Biochemist: The target is the Secretin/TonB short N-terminal domain-containing protein from Gluconobacter.

Target sequence: MLRIETKALAAAVAELARKTKCPVLVDEELLRGGKSIAIAGVYTPREALIRLLGNAELDVVETVQGLAVMPVSYRAAHCMDHAERM

Starting binder: SSMLDYFAEQFKELMKEYEKTGSEFDLGKIISLLIIATIYLIEGTEKAIEQVKREIVEIENFIKFVGSKKMIEKFEESKEFLNFILSKLEEEQ

The predicted pose of the binder on its target:
Amino acid sequence: MLRIETKALAAAVAELARKTKCPVLVDEELLRGGKSIAIAGVYTPREALIRLLGNAELDVVETVQGLAVMPVSYRAAHCMDHAERM
Amino acid sequence: SSMLDYFAEQFKELMKEYEKTGSEFDLGKIISLLIIATIYLIEGTEKAIEQVKREIVEIENFIKFVGSKKMIEKFEESKEFLNFILSKLEEEQ
Repeated sequence: MLRIETKALAAAVAELARKTKCPVLVDEELLRGGKSIAIAGVYTPREALIRLLGNAELDVVETVQGLAVMPVSYRAAHCMDHAERM
Repeated sequence: SSMLDYFAEQFKELMKEYEKTGSEFDLGKIISLLIIATIYLIEGTEKAIEQVKREIVEIENFIKFVGSKKMIEKFEESKEFLNFILSKLEEEQ
């Protein structure tokens, strides 16, 4: 069960990483000035982070070292790589 | 084994760096090393090598699409770390 209240986006992301023990790998400039939405429920770390970010301009990619946050243009390229089933 | 001593030393060094920086990228390296060490212990050297190579390829593919110079630099550091681990494992073969 994961509960994170609305707050500054950087703080919410830090709380998520702490609570899930999954590193969030992010350029802090992408988080500046943002506010999170509140989340409550049972989520994977990736699902929780996507919901916490709450906007269409950032995406979350799973890596062995943690969850990487980056612009949606990366998400489109990454989805193409996965969809080809190499 | 000397490989296990090497893993233990790398864990200690990464923990020191993480305590100093608080960087999620340093924590990510610790997680990666834990997975590699576990595979080494359970499945042996060859499987650990395969795991490290998979992680390097994952990082290389990721760097192609990352729009942030800071993120690229951090993932290049992680790749360099993994190449050191790979070199050590290959010496054991």

Structural biologist: Every structure and binding effect we discuss is a computational prediction, not a measurement.

Biochemist: What does the binder change N61D do in the first trial?

Structural biologist: Predicted binding is essentially unchanged. Neither asparagine nor aspartate at this helix 3 position touches the target steadily. The binder's Phe65 loses contact with target Ala77, and the starting design stays.

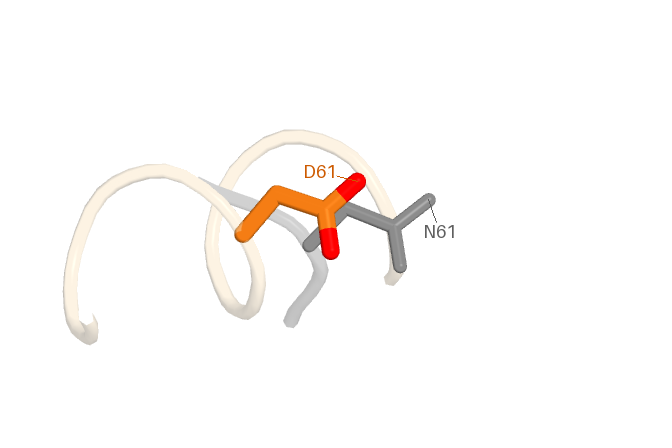
N61D, with the old side chain gray and the new one orange; target residues, otherwise blue, are too distant to appear. Each close-up shows one of several predicted models, with close polar atoms joined by dashes; the text counts only contacts that most of the models share.

Biochemist: What about G22S+K29E?

Structural biologist: The modelled interaction gets weaker. The binder's loop residue Gly22 has no steady contact, and Lys29 in helix 2 only grazes target Gln65. The variant cannot be placed reliably, and these sparse contacts don't explain why.

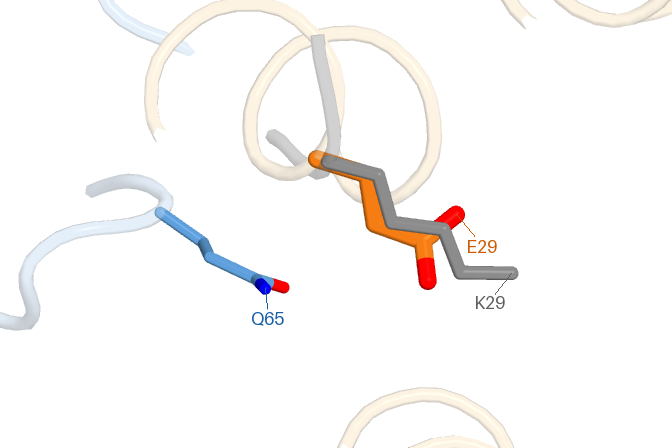
K29E near target Gln65, overlaid on the earlier pose.

Biochemist: And F25Y+L27W+F65H?

Structural biologist: Predicted binding is reduced. In binder helix 2, Phe25 and Leu27 rest on target Leu25 and Pro23, respectively; in helix 3, Phe65 meets target Tyr74 and Ala77. The new arrangement is uncertain, and no single change can be blamed.

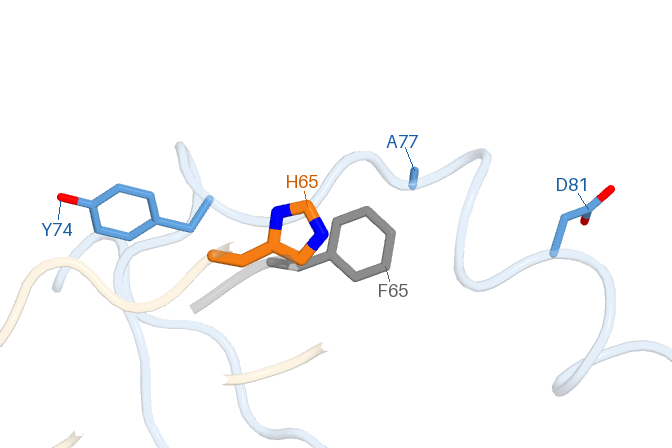
F65H with target Tyr74, Ala77 and Asp81.

Biochemist: How does F25E+E58L fare?

Structural biologist: It weakens the modelled interaction, leaving no dependable pose. A charge replaces the ring against target Leu25, and leucine cannot reproduce the side-chain hydrogen bonding of binder Glu58, in helix 3, which bonds to the target's Val64 backbone. Either could matter.

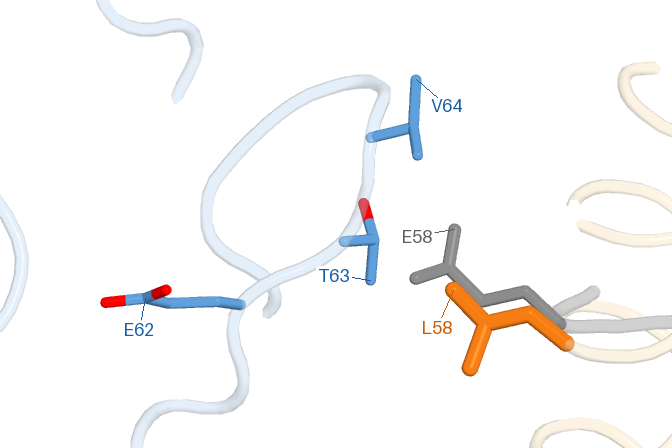
E58L on the earlier pose, beside target Glu62, Thr63 and Val64.

Biochemist: What happens with G28V?

Structural biologist: Predicted binding falls. Gly28 in binder helix 2 lightly touches target Pro23 and Gln65. Valine's placement is unclear, but its branched side chain may not fit where the helix approaches the target.

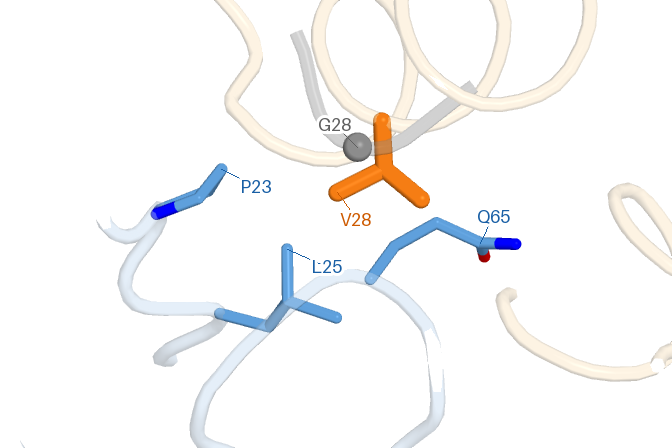
G28V with target Pro23, Leu25 and Gln65.

Biochemist: And F65Y+L82F?

Structural biologist: The modelled interaction is weaker, and its geometry unresolved. The binder adds a hydroxyl beside target Tyr74 and Ala77, and bulk in helix 4, where its Leu82 brushes target Gln65. Their effects can't be separated.

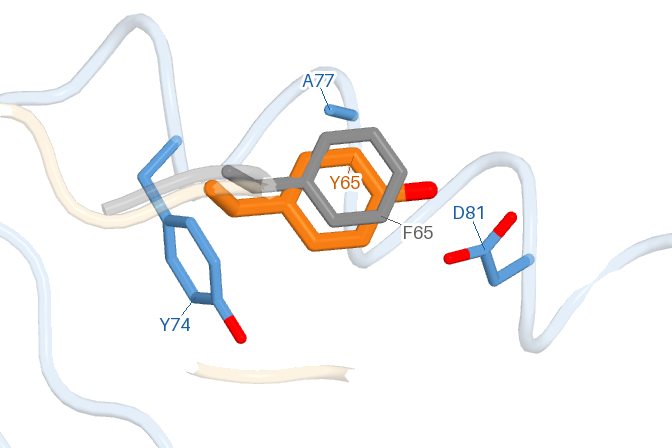
F65Y superimposed on the earlier pose, with target Tyr74, Ala77 and Asp81.

Biochemist: What comes of E58M+F75L?

Structural biologist: Reduced predicted binding, without a trustworthy structure. The binder gives up Glu58's hydrogen bond and the helix 4 ring of Phe75, which lies against target Leu25. Leucine may cover that hydrophobic side chain less well.

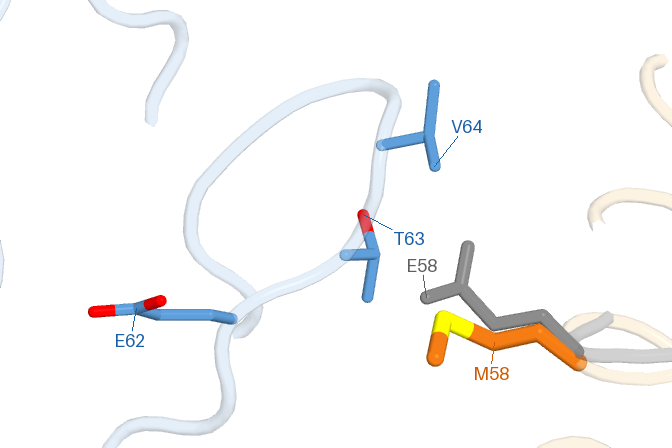
E58M laid onto the earlier pose, near target Glu62, Thr63 and Val64.

Biochemist: What about K70A?

Structural biologist: Predicted binding drops, and the pose becomes uncertain. Lys70 in binder helix 4 only skims target Asp27. Lost charge attraction is possible, but so slight a contact explains little.

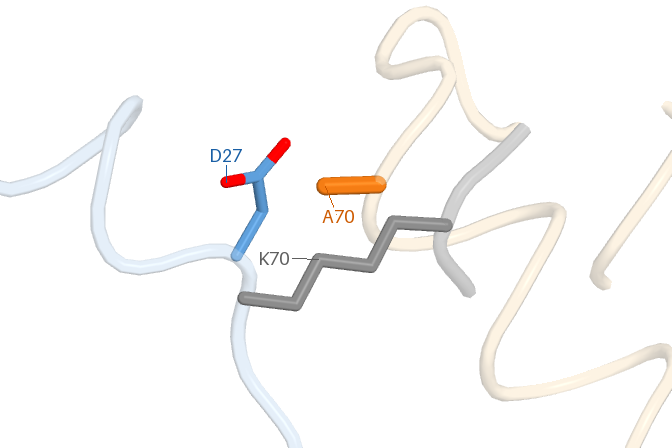
K70A beside target Asp27.

Biochemist: And F62S?

Structural biologist: The modelled interaction weakens. Phe62 in binder helix 3 nestles among target Val61, Thr63, Met70 and Tyr74. No reliable pose emerges, but serine is probably too small and polar for this largely hydrophobic patch.

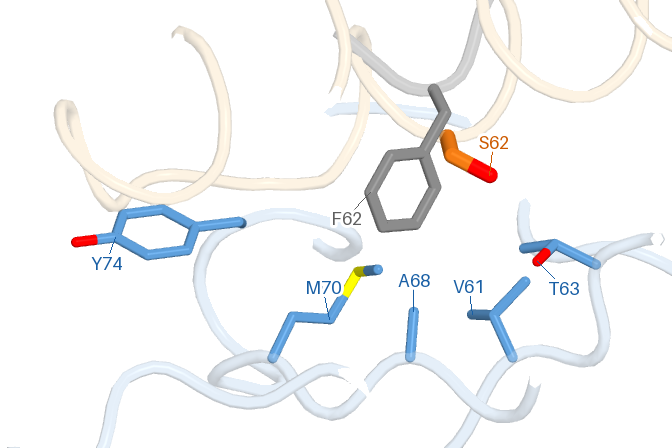
F62S with target Val61, Thr63, Met70 and Tyr74.

Biochemist: How about E24D+E55L+E58D+M71Q?

Structural biologist: Predicted binding is reduced, with the new contacts unknown. Binder Glu24 and Glu58 hydrogen-bond to the target backbone at Val24 and Val64, and shorter aspartates may not reach. The other changes alter binder Glu55, against target Val64, and binder Met71, against target Val26 and Asp27.

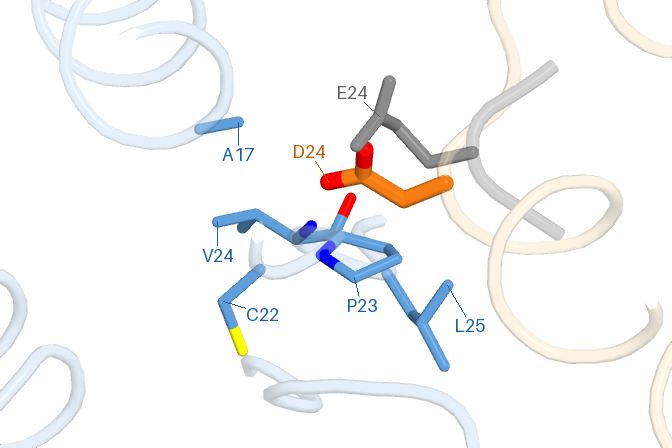
E24D on the earlier pose, with target Pro23, Val24 and Leu25.

Biochemist: What does E58N do alone?

Structural biologist: It reduces predicted binding. Binder Glu58 leans on target Thr63 while bonding to the Val64 backbone. Asparagine is shorter and uncharged, so it may manage neither, though the structure is too uncertain to tell.

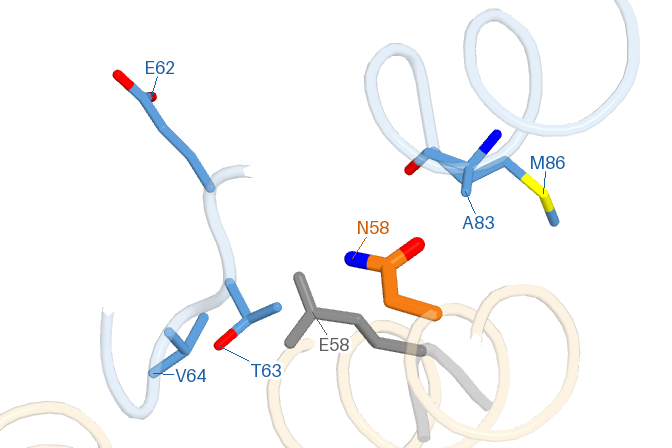
E58N with target Glu62, Thr63 and Val64.

Biochemist: And F25Y+I59W+S68W?

Structural biologist: The modelled interaction gets weaker, so the start remains the best design so far. Tryptophans replace the binder's loop residue Ser68, which hydrogen-bonds to target Asp27, and its Ile59, which grazes target Gln65. Crowding is plausible, but no clear pose shows it or reveals how binder Tyr25 sits.

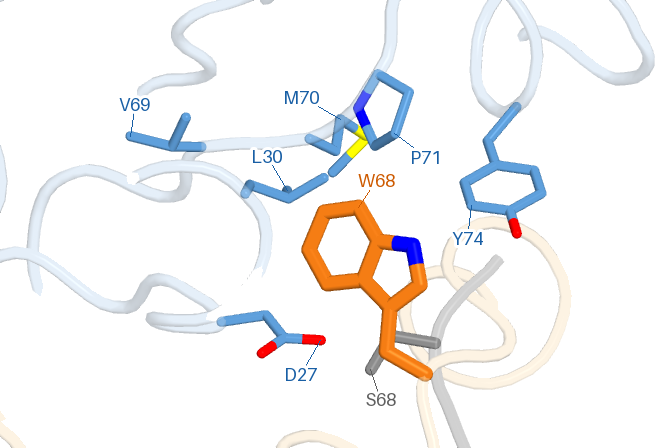
S68W with target Asp27, Leu30 and Pro71.

Biochemist: What happens with I31N+S32A+F62L?

Structural biologist: Predicted binding is greatly improved, and all three changes carry forward. Oddly, each position makes less contact. In binder helix 2, Ile31 and Ser32 lie against target Pro23 and Gln65, whereas their replacements only brush the surface. Binder Leu62 keeps just Thr63 from the target patch. Elsewhere, binder Ile35 gains target Val64, and binder Phe65 loses target Ala77. Helix 2 may settle more comfortably, but the contacts don't account for so large a gain.

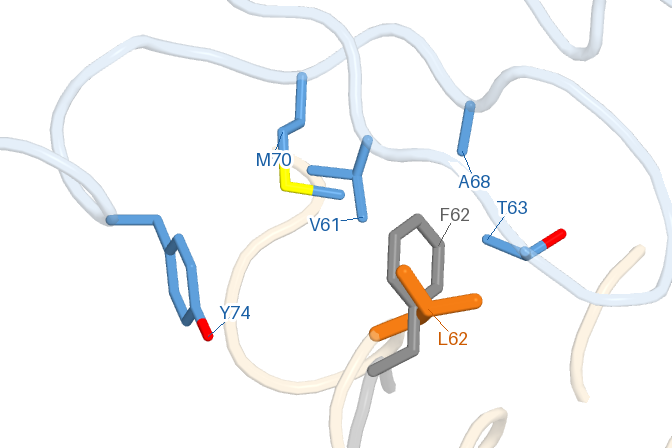
F62L with target Val61, Thr63, Met70 and Tyr74.

Biochemist: And N31L+S78Q on that design?

Structural biologist: The modelled interaction becomes much weaker, with no convincing pose, so neither change is kept. Leucine removes binder Asn31's polar group near target Val64 and Gln65. Lengthening Ser78 in binder helix 4 may also spoil its hydrogen bond to target Gln65.

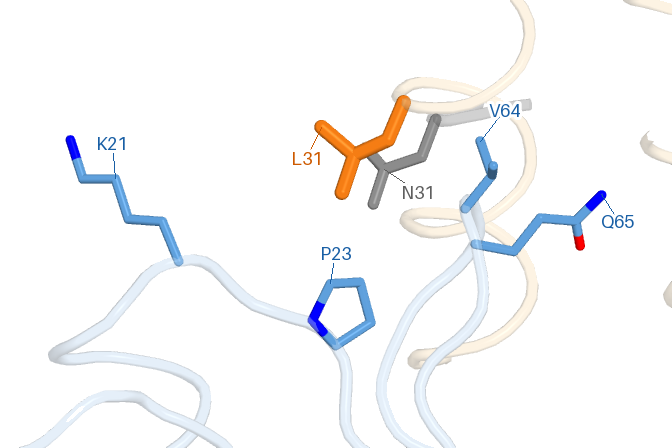
N31L with target Pro23, Val64 and Gln65.

Biochemist: How does F25Y+L62M fare?

Structural biologist: Predicted binding improves, making this the best design so far. Binder Tyr25 still covers target Leu25 and adds a hydrogen bond to the Val26 backbone. The binder's flexible Met62 reaches beyond target Thr63 to Met70 and Tyr74. Either could help. Meanwhile, binder Asn31 settles against target Pro23 and Gln65, and binder Ala32 forms a backbone-to-backbone hydrogen bond with target Val64. Binder Glu58 loses its packing and hydrogen bond.

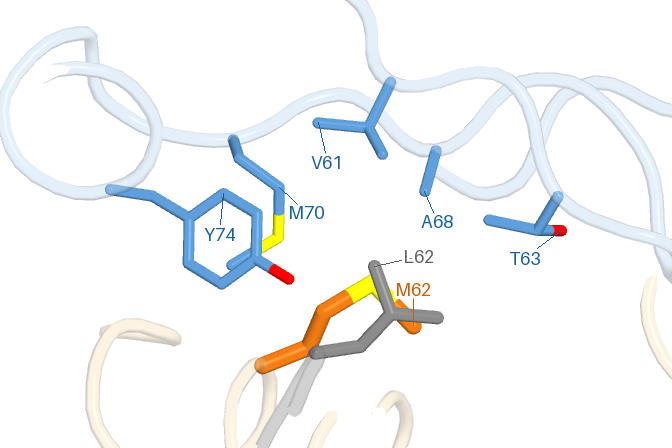
L62M with target Thr63, Met70 and Tyr74.

Biochemist: What about L27W+Q51V+E58L+F65H?

Structural biologist: The modelled interaction gets stronger, and all four are kept. Where binder Leu27 meets only target Pro23, tryptophan's broad ring also covers Ala17, Lys21 and Cys22. Binder Leu58 rests on target Val61 and Thr63, perhaps at little cost now that the glutamate's hydrogen bond is already gone.

Binder Val51 loses glutamine's faint touch on target Val64, and binder His65 keeps target Tyr74 from a wider set of contacts. Elsewhere, binder Asn31 gains a hydrogen bond to the target's Val64 backbone. Three of these changes appear in earlier losing combinations, so a group's result doesn't settle each member's worth.

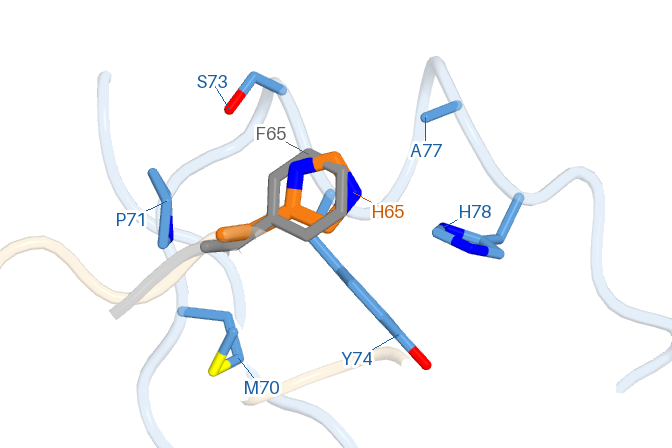
F65H with target Pro71, Ser73, Tyr74, Ala77 and His78.

Biochemist: And E24R?

Structural biologist: Predicted binding is improved, and the change stays. Like glutamate, Arg24 in binder helix 2 hydrogen-bonds to the target's Val24 backbone. It also lies against target Val26 and forms a salt bridge with Glu28, so its reach and positive charge probably explain the gain. Binder Glu55 picks up target Thr63 too.

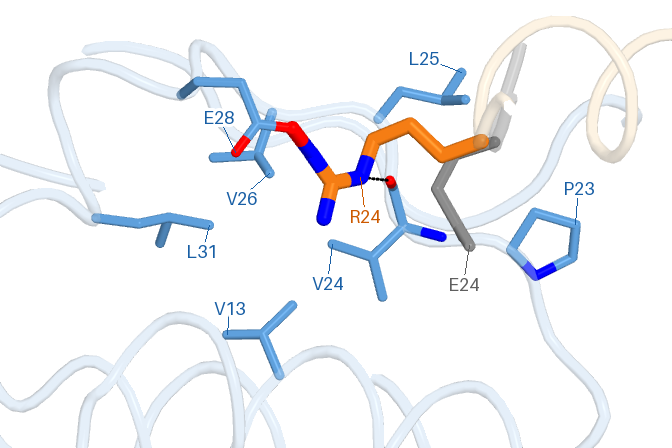
E24R with target Val24, Val26 and Glu28.

Biochemist: What does R24S+W27K+A32S+S68D do?

Structural biologist: Predicted binding is sharply reduced, and the changes are dropped. The binder adopts a different pose, with no steady contact from positions 24, 27 or 68, although its Ser32 still engages target Val64. Losing the salt bridge and tryptophan surface probably hurts, and binder Asp68 may repel target Asp27.

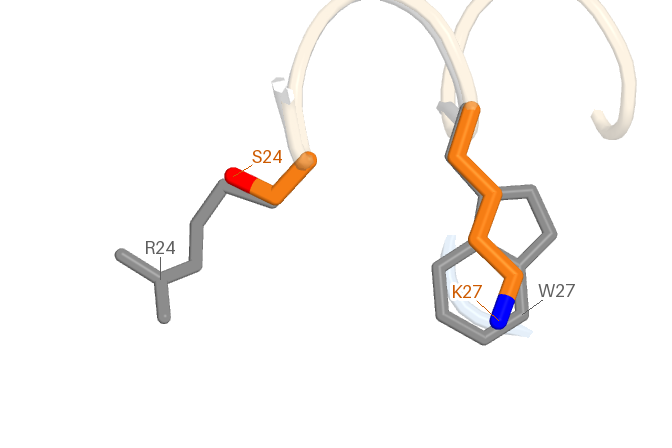
R24S+W27K, with the old binder overlaid on the new pose and no target residue near enough to draw.

Biochemist: Which design is best overall?

Structural biologist: The one carrying E24R+F25Y+L27W+I31N+S32A+Q51V+E58L+F62M+F65H. Its predicted binding is far better than the start's, and its interface is modelled with confidence.

Final binder: SSMLDYFAEQFKELMKEYEKTGSRYDWGKINALLIIATIYLIEGTEKAIEVVKREIVLIENMIKHVGSKKMIEKFEESKEFLNFILSKLEEEQ

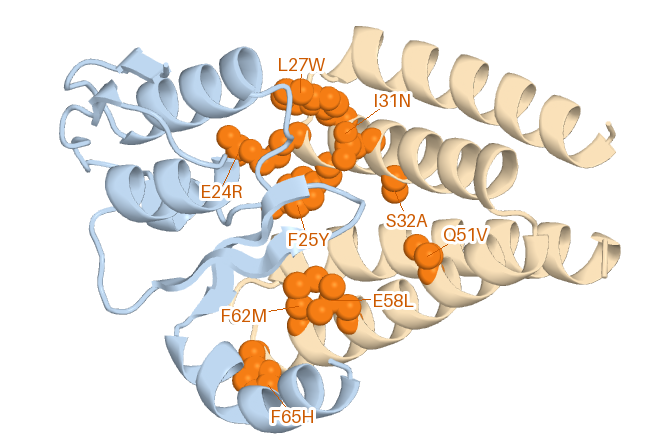
The final complex, with the target pale blue, the binder pale orange and side chains that differ from the start as orange spheres.

Biochemist: So what does this target want from a binder?

Structural biologist: On binder helix 2, the predictions favor a long, positive side chain at 24 for target Glu28, the only gain isolated to one change. Combined changes support a hydrogen-bonding aromatic at 25 for target Leu25 and Val26, and a broad ring at 27 over target Pro23. They also support the binder's polar Asn31 and small Ala32, both bonding to the target's Val64 backbone.

On helix 3, they favor hydrophobic Leu58 and Met62 against target Val61 and Thr63, with methionine extending to Met70 and Tyr74. In helix 4, binder Met71 and Phe75 cover target Leu25, while binder Ser78 bonds to target Gln65.

The predictions argue against valine at binder position 28, serine at 62 and alanine at 70, and against asparagine at 58 while glutamate's hydrogen bond is in place. Less certainly, they discourage bulk or negative charge at 68, a longer side chain at 78, and stripping away Arg24 and Trp27.